Mutations in a minibinder against MESH1

An arginine stood out at this site, set on a helix between an isoleucine and a histidine, where it offered both a positive charge and a long flank to pack against. The target was MESH1, a guanosine-3',5'-bis(diphosphate) 3'-pyrophosphohydrolase from animals, and the binder was a helical protein of 69 residues. All structures were computed, and each outcome came from comparing modelled interfaces, with nothing measured.

Target sequence: MDSDAALLLEAADFAAFKHRDQRRKDTNSTPYINHPIGVARILSHEGGVTDIKVLQAALLHDTVEDTDTTLEELEAKFGEAVAGIVREVTDDKSLPKQERKRLQVEHAPHCSPQAKLVKLADKLYNLRDLNRCTPVGWNTERVQEYFVWASEVVKGLKGTNSALEGKLEDLFREAFNSDGKATRLYC

Starting binder: MSPEEILKKLYEILQIVGVPVSYEELKRLKDEYGYEKVLDYYLQKLFKNAEKIGFDPDSDENEEFYPKL

Predicted structure:
């Protein structure tokens, strides 16, 4: 069965298994798999993205970074194009955290249009999560720092998807005017 | 993937994310409506569950499935 729905299910099933023991840092300890599924939903339902390879890459985008999955495994199962997008959105964990964050800002304008789409949706999901509830172990300053850093990454992604960029712009306008604290209405 | 594999994979993901459905109900719906309609319906529900923004779990879970199939 080669339908787009079946292809999405195959990627979602693979990612759900790989992330099965992982949880988000929200107060409800949400299954981690909700994040890649939510990123794919943002792309399809809010960004109008129909490219199945981009949607599969969104579902898989944290598997190499956060599980024992390798890019070779992804390429064998989902093909070169999907694995290539995942590679572009995977940090080099051999580097210190602040270096990885700096490199995301530096590399954002130079990644493929497909990787830019995944990055836009990923930032949108995470910023909405921060507005809903401060992650366990974070303070207000760390949330503000994340918003500032995310805004710098998104500047490099401009020109990719006007619907998603507009939604991110709204979030940044609210966060910087309200000092971040006033936008956490969902906790 | 075979249709049977699709149903099993769909059930497993739905359990992980907490969308309430039994495997027996998925089989019944597959027999009545076919694999493609069941897959399309529950993928959309899976996507809505993952966002949670604007999602109202009390208002639309079973209504949209049965009247629209």
């Amino acid at each position: 069965m080669d339908s787009d729905a079946a292809l999405l299910l195959e990627a979602a099933d693979f990612a759900a298994f790989k992330h099965r023991d992982q949880r988000r840092k929200d107060t409800n300890s949400t299954p981690y798999i909700n994040h890649p599924i939510g990123v794919a939903r943002i792309l399809s339902h809010e960004g109008g993205v129909t490219d199945i390879k981009v949607l599969q890459a969104a579902l898989l985008h944290d598997t190499v970074e956060d599980t024992d999955t390798t890019l070779e495994e992804l390429e064998a199962k989902f093909g070169e194009a999907v694995a290539g997008i995942v590679r572009e959105v995977t940090d080099d964990k051999s580097l210190p955290k602040q270096e990885r964050k700096r490199l995301q800002v530096e590399h954002a304008p130079h990644c493929s249009p497909q990787a830019k789409l995944v990055k836009l949706a990923d930032k949108l999901y995470n910023l909405r999560d921060l507005n809903r509830c401060t992650p366990v172990g974070w303070n207000t300053e760390r949330v503000q720092e994340y918003f500032v850093w995310a805004s710098e990454v998104v500047k490099g992604l401009k020109g990719t998807n006007s619907a998603l960029e507009g939604k991110l712009e709204d979030l940044f306008r609210e966060a910087f005017n309200s000092d971040g604290k006033a936008t956490r209405l969902y906790c | 993937m075979s249709p049977e594999e699709i149903l099993k994979k769909l059930y497993e993901i739905l359990q992980i994310v907490g969308v309430p459905v039994s495997y027996e109900e998925l089989k019944r719906l597959k027999d009545e409506y076919g694999y493609e309609k069941v897959l399309d319906y529950y993928l959309q529900k899976l996507f809505k569950n993952a966002e949670k923004i604007g999602f109202d779990p009390d208002s639309d879970e079973n209504e949209e499935f049965y009247p629209k199939l």

The arginine was target R41, and its neighbours were I37 and H45. In the starting model, the binder's third helix lay against these residues and extended to target R132, while its first helix covered target L9, A12 and D13. Each variant was built on the parent, meaning the leading design at that point, and compared with it. Mutations always refer to the binder.

1. Here is what I13->L and I16->Y did together: they raised the predicted affinity. Both sat in the first helix. Binder I13 had packed on target A12 and D13, and the leucine kept only A12. Binder I16 had merely grazed target A16, P31 and I33, whereas the tyrosine packed against all three in a shifted pose. A broad ring probably filled this nonpolar patch better than isoleucine, although neither mutation was tried alone. The variant became the parent.

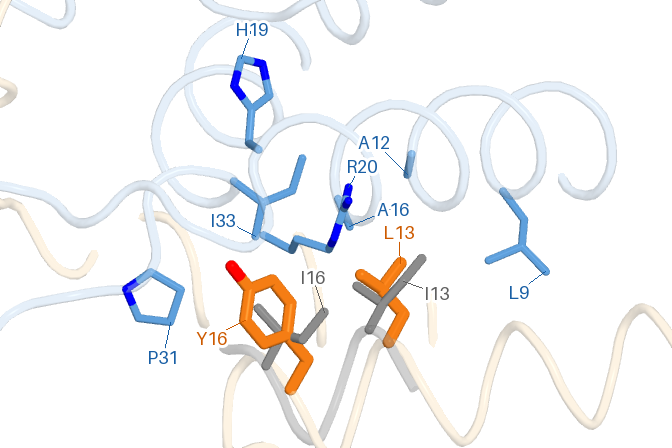
I16->Y and I13->L near target A12, A16, P31 and I33, with old side chains in gray, new ones in orange and target residues in blue. Dashes in these pictures mark polar contacts in a single prediction; the text goes by what most predictions agree on, which may be fewer bonds.

2. For L10->E, V17->Q, Q44->E and Y66->R, the prediction was severely impaired binding. The complex could no longer be modelled with confidence, so the new contacts were unknown. In the parent, binder L10 had packed on target L9, V17 had brushed target P31, I33 and N34, and Q44 had hydrogen-bonded to target H45. Binder Y66, in a loop, had no stable partner. Placing charged or polar groups beside nonpolar target residues may have been costly, but the four changes could not be separated. The parent was kept.

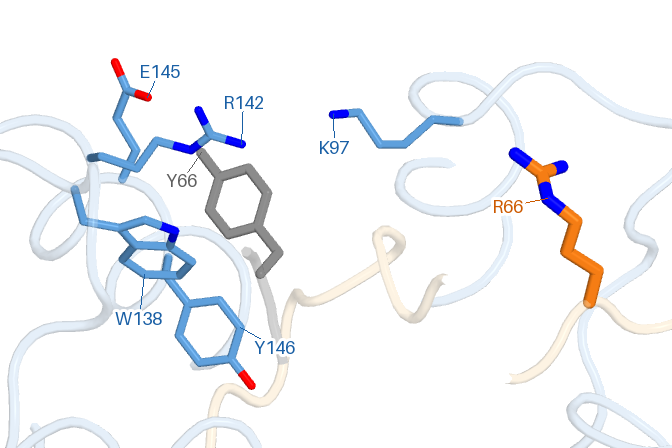
Y66->R, overlaid on the parent's pose, near target W138, R142, E145 and Y146.

3. After F47->S, the binder showed a large predicted loss of affinity relative to the parent. Binder F47, in the third helix, had packed across target I37, R41 and H45, and with serine there no reliable pose emerged. Because this was a single mutation, the loss belonged to position 47. A phenyl ring can cover an isoleucine, the aliphatic stretch of an arginine and a histidine ring at once, and serine was presumably too small and polar to replace it. The phenylalanine stayed.

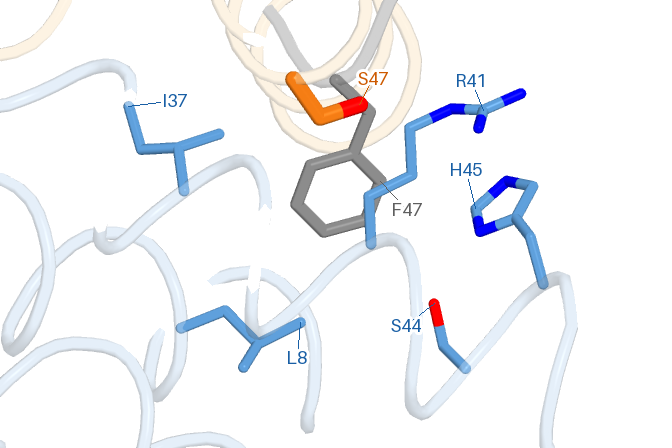
F47->S, overlaid on the parent's pose, with target I37, R41 and H45.

4. With Y16->N, K52->E, I53->L and Y66->F built in, the binder was predicted to be a much looser partner for the target. Its placement became uncertain. Binder Y16 had covered target A16, P31 and I33, and a short, polar asparagine seemed a poor substitute on that surface. In the third helix, binder K52 had lightly touched target Y125, and I53 had packed on target D129 and R132, while Y66 in the loop had no lasting contact. Loss of the ring at position 16 was a plausible cause, though not an isolated one. None of these mutations was carried forward.

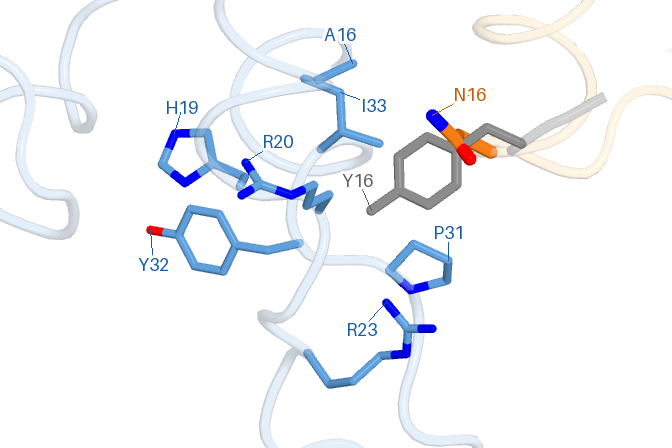
Y16->N beside target A16, R20, P31 and I33.

5. In terms of predicted binding, the set D40->L, A50->I, E51->Y and S59->R was a long step backward from the parent. No trustworthy pose remained. Binder A50 had sat against target I37, where a branched isoleucine may have been too bulky. Binder E51 had packed on target R41 and formed a salt bridge with it, which neutral tyrosine could not do. Binder D40 had only skimmed target A5, and S59 had no consistent contact. Crowding and the lost charge pair were both reasonable suspects, and the variant was dropped.

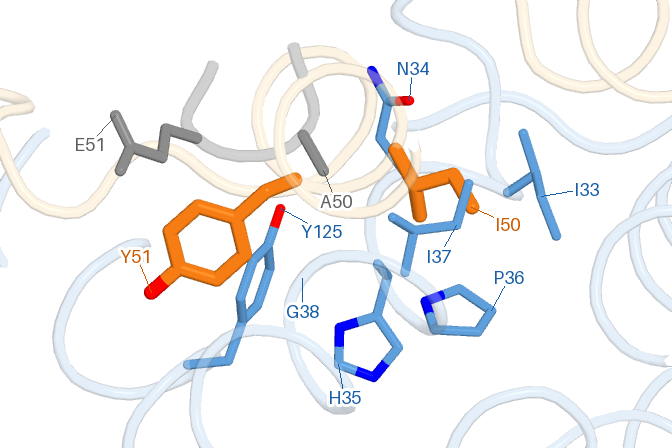
E51->Y and A50->I, overlaid on the parent's pose, near target N34, I37, G38 and Y125.

6. The effect of G54->K with L69->Q was to lower the predicted affinity. Binder G54, at the end of the third helix, had just reached target D26, but the lysine found no stable partner, even in that aspartate. Position 69, the binder's last residue, made no regular contact before or after. The pose shifted, yet the contacts did little to explain the loss. Glycine can adopt backbone angles that help end a helix, so a local structural cost was possible. The parent was unchanged.

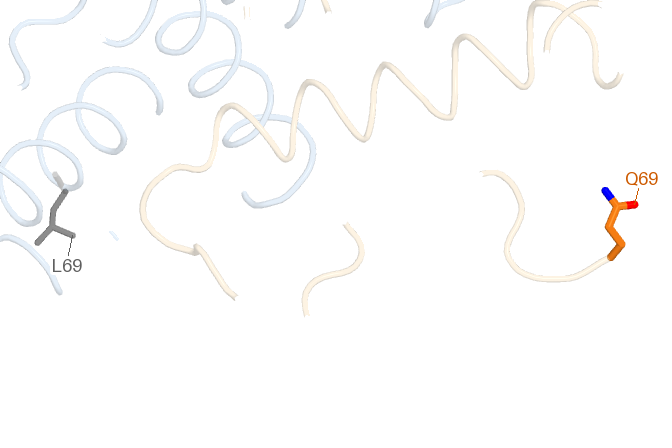
L69->Q, with the parent laid onto the variant's pose and no target residue close enough to draw.

7. Modelling of I6->Y with F65->Y gave essentially unaltered binding. Binder I6, in the first helix, had packed on target L9. The tyrosine packed on target A6, L9 and E10 and hydrogen-bonded to target D2 and E10. However, the pose moved and binder M1 lost its packing on target E10, while loop position 65 stayed without a firm contact. The gains and losses may have cancelled, and a richer set of contacts did not by itself make a better design. The variant was not adopted.

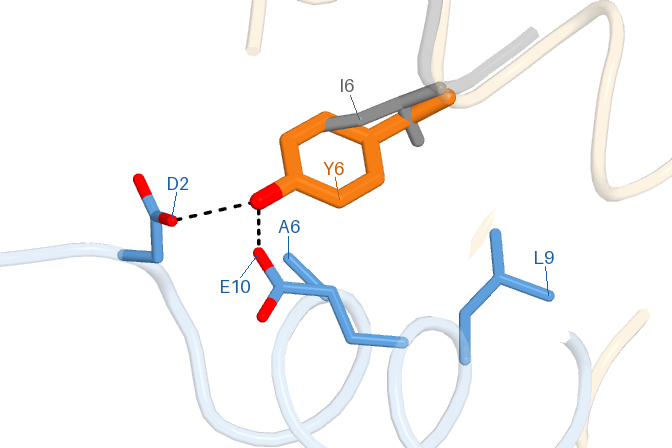
I6->Y among target D2, A6, L9 and E10.

8. After I6->V, the model showed a loss in affinity relative to the parent. The valine packed on target M1 instead of target L9, and in the shifted pose binder L39 also lost its hold on that leucine. Valine is one carbon shorter than isoleucine and probably lacked the reach to keep target L9 covered. Isoleucine was retained.

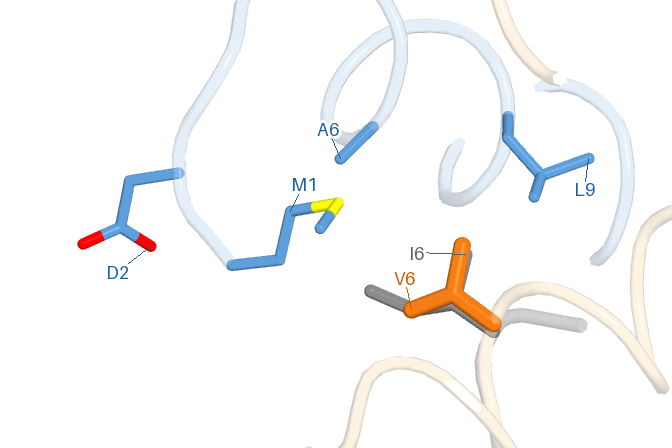
I6->V with target M1, D2, A6 and L9.

9. Once I6->L was engineered in, the binder was predicted to be a tighter partner. The leucine kept the contact with target L9 and added target A6. As the pose adjusted, binder P3 and Y35 gained packing on target M1, and binder E36 on target S3. Binder E12 also moved away from the like charge of target D13, although binder Y16 lost target A16 and binder L39 lost target A5. Leucine branches farther from the backbone than isoleucine or valine, which may have let it reach both A6 and L9 on the target without the bulk of tyrosine. This variant became the parent.

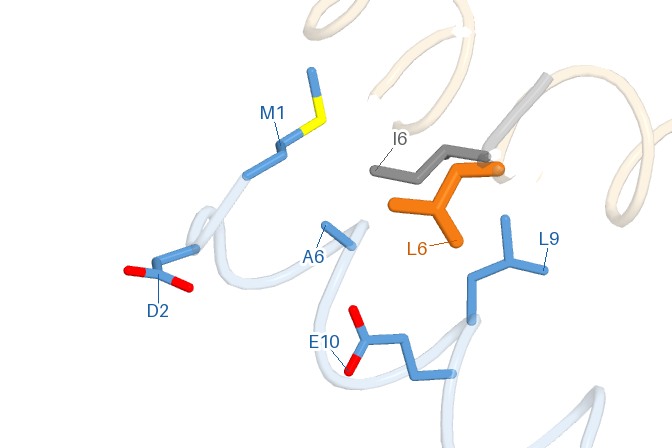
I6->L with target M1, A6, L9 and E10.

10. As for binding, Y16->F, Y35->F, L43->A and F55->T were predicted to be a major setback. The model found no dependable arrangement of the two proteins. Binder Y16 had packed on target P31 and I33, and Y35 on target M1, and both positions kept a ring while losing a hydroxyl. The other changes removed more: binder L43 in the third helix had packed on target A5 and L8, and F55 in the following loop on target C133. Shrinking those two could have left gaps at the interface or within the binder, but a role for the hydroxyls was not excluded. The parent stood.

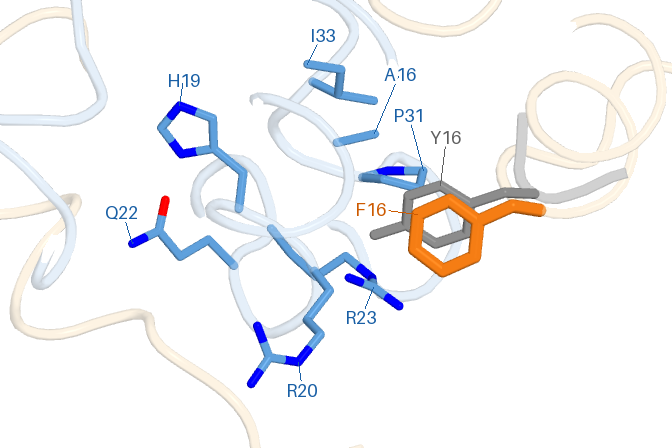
Y16->F near target H19, R20, P31 and I33.

11. What P3->K did was leave the predicted affinity about the same. Binder P3, at the start of the first helix, had packed on target M1, which the lysine only grazed. The pose shifted, and binder Y35 and L39 lost that methionine too. Since these losses made little difference, packing on the target's first residue appeared to be worth little. The parent kept its proline.

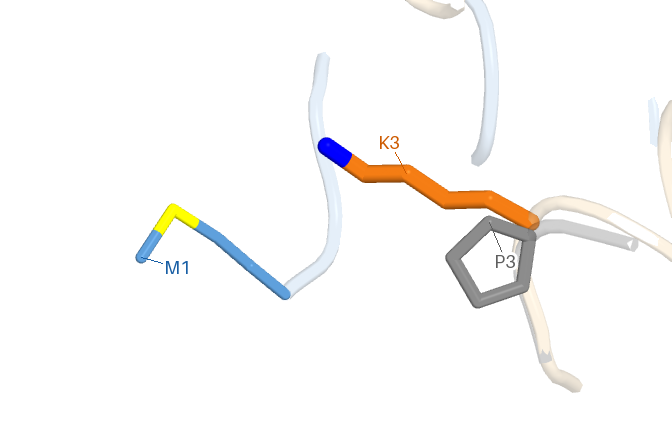
P3->K beside target M1.

12. The computed result for L10->I, L43->S, F55->A and D58->E was greatly weakened binding. The pose was too uncertain to yield contacts. Binder L10 had packed on target L9, L43 on target A5 and L8, and F55 on target C133, while D58 had no settled partner. The changes at positions 10 and 58 were chemically mild. As in variant 10, positions 43 and 55 both lost large hydrophobic side chains, which suggested that at least one needed its bulk without showing which. The variant was set aside.

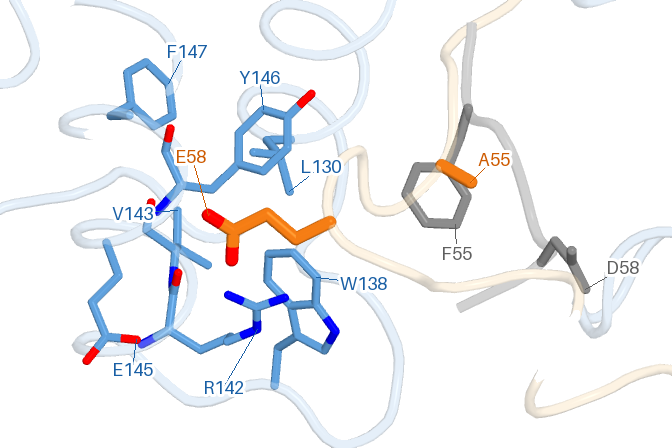
D58->E and F55->A, overlaid on the parent's pose, near target L130, W138, R142 and Y146.

13. After Y66->M, the binder showed rough parity with the parent in predicted affinity. In this parent, binder Y66 had packed on target L130, P135, W138 and Y146, but the methionine made no persistent contact. The pose moved, binder L39 lost target M1, and binder G54 lost its backbone hydrogen bond to target R132. The contacts did not explain why this cost so little. Y66 had been unengaged in an earlier parent, so its loop was perhaps only loosely placed. The mutation was not kept.

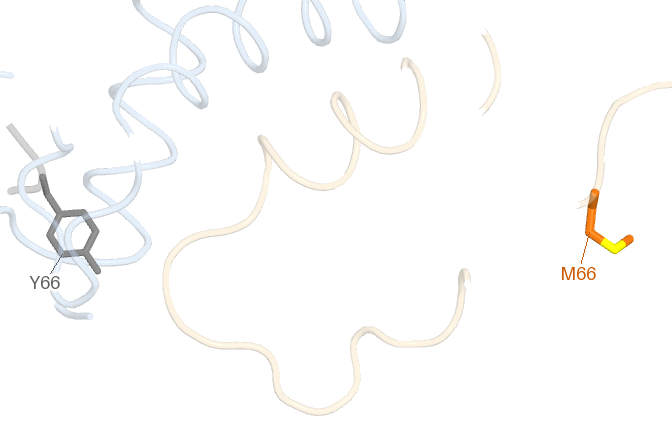
Y66->M, with the parent laid onto the variant's pose and no target residue within drawing range.

14. With P3->K, L7->F, L10->G and I53->L introduced, the target was predicted to find the binder a tighter partner. None of the three new first-helix residues held a steady target contact, so the packing of binder P3 on target M1 and of binder L10 on target L9 was gone. Binder I53 had packed on target T30 and N34, and the leucine kept N34 while making a backbone hydrogen bond to target R132. In the shifted pose, binder Y42 packed on target L9, binder L39 reached target A6, and binder E36 traded packing on target S3 for a hydrogen bond. Binder Y35 and L39 lost target M1. Glycine at position 10 may have made room for Y42, but no single mutation could be credited: P3->K had been neutral alone, and I53->L had also appeared in variant 4, which was predicted to bind much more weakly. All four were carried forward.

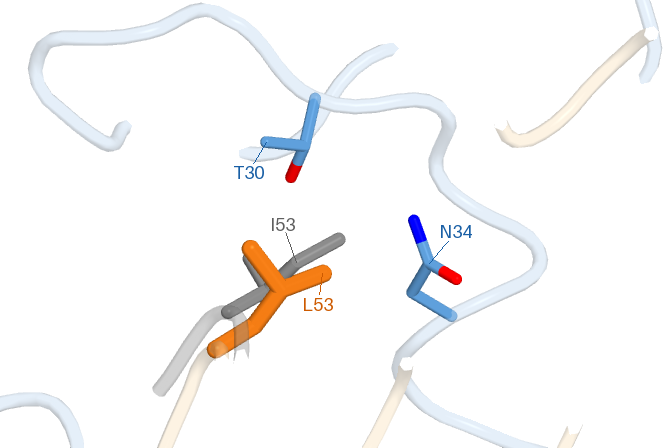
I53->L with target T30 and N34.

15. In terms of predicted binding, N49->E was neither a clear gain nor a clear loss. Binder N49, in the third helix, had hydrogen-bonded to target N34, and the glutamate made only glancing contact with it in a shifted pose. The bond was apparently dispensable, as exposed hydrogen bonds often are when water can take their place. The parent kept its asparagine.

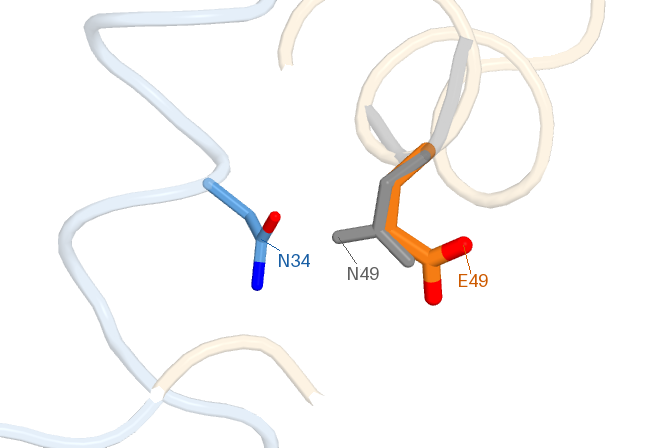
N49->E beside target N34.

The best design overall was variant 14, which carried P3->K, I6->L, L7->F, L10->G, I13->L, I16->Y and I53->L. Its interface was modelled with confidence, and its predicted binding was far better than that of the starting binder.

Final binder: MSKEELFKKGYELLQYVGVPVSYEELKRLKDEYGYEKVLDYYLQKLFKNAEKLGFDPDSDENEEFYPKL

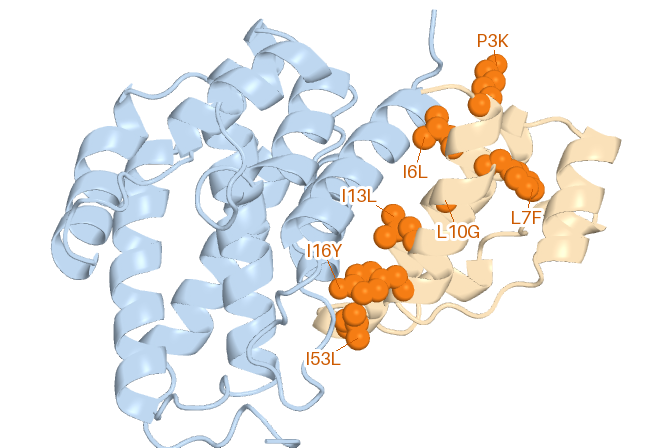
The whole final complex, with the target in pale blue, the binder in pale orange and side chains that differ from the start as orange spheres.

The predictions favored a binder that covered two largely nonpolar areas of MESH1. At target I37, A40, R41 and H45, the clearest need was a large hydrophobic side chain at binder position 47, supplied by phenylalanine. Beside it, binder L46 and the small A50 lay on target I37, and the acidic E51 paired with target R41. At target A5, A6, L8 and L9, leucine was the preferred residue at binder position 6, with binder L39, Y42 and L43 completing the cover. At the edges, binder L13 met target A12, Y16 packed on target P31 and I33 and hydrogen-bonded to the backbone of target R20, and the backbone of binder L53 and G54 bonded to target R132. Support for these surrounding residues came from contacts and combined mutations, so it was less direct than for positions 6 and 47.

The predictions argued against serine at binder position 47 and valine at position 6. More tentatively, they disfavored a small polar residue at 16, shrinking 43 and 55 together, adding bulk at 50 while removing the acid at 51, and lysine at 54. Contacts with target M1, the packing of binder Y66 and the hydrogen bond from binder N49 could each be lost at little predicted cost.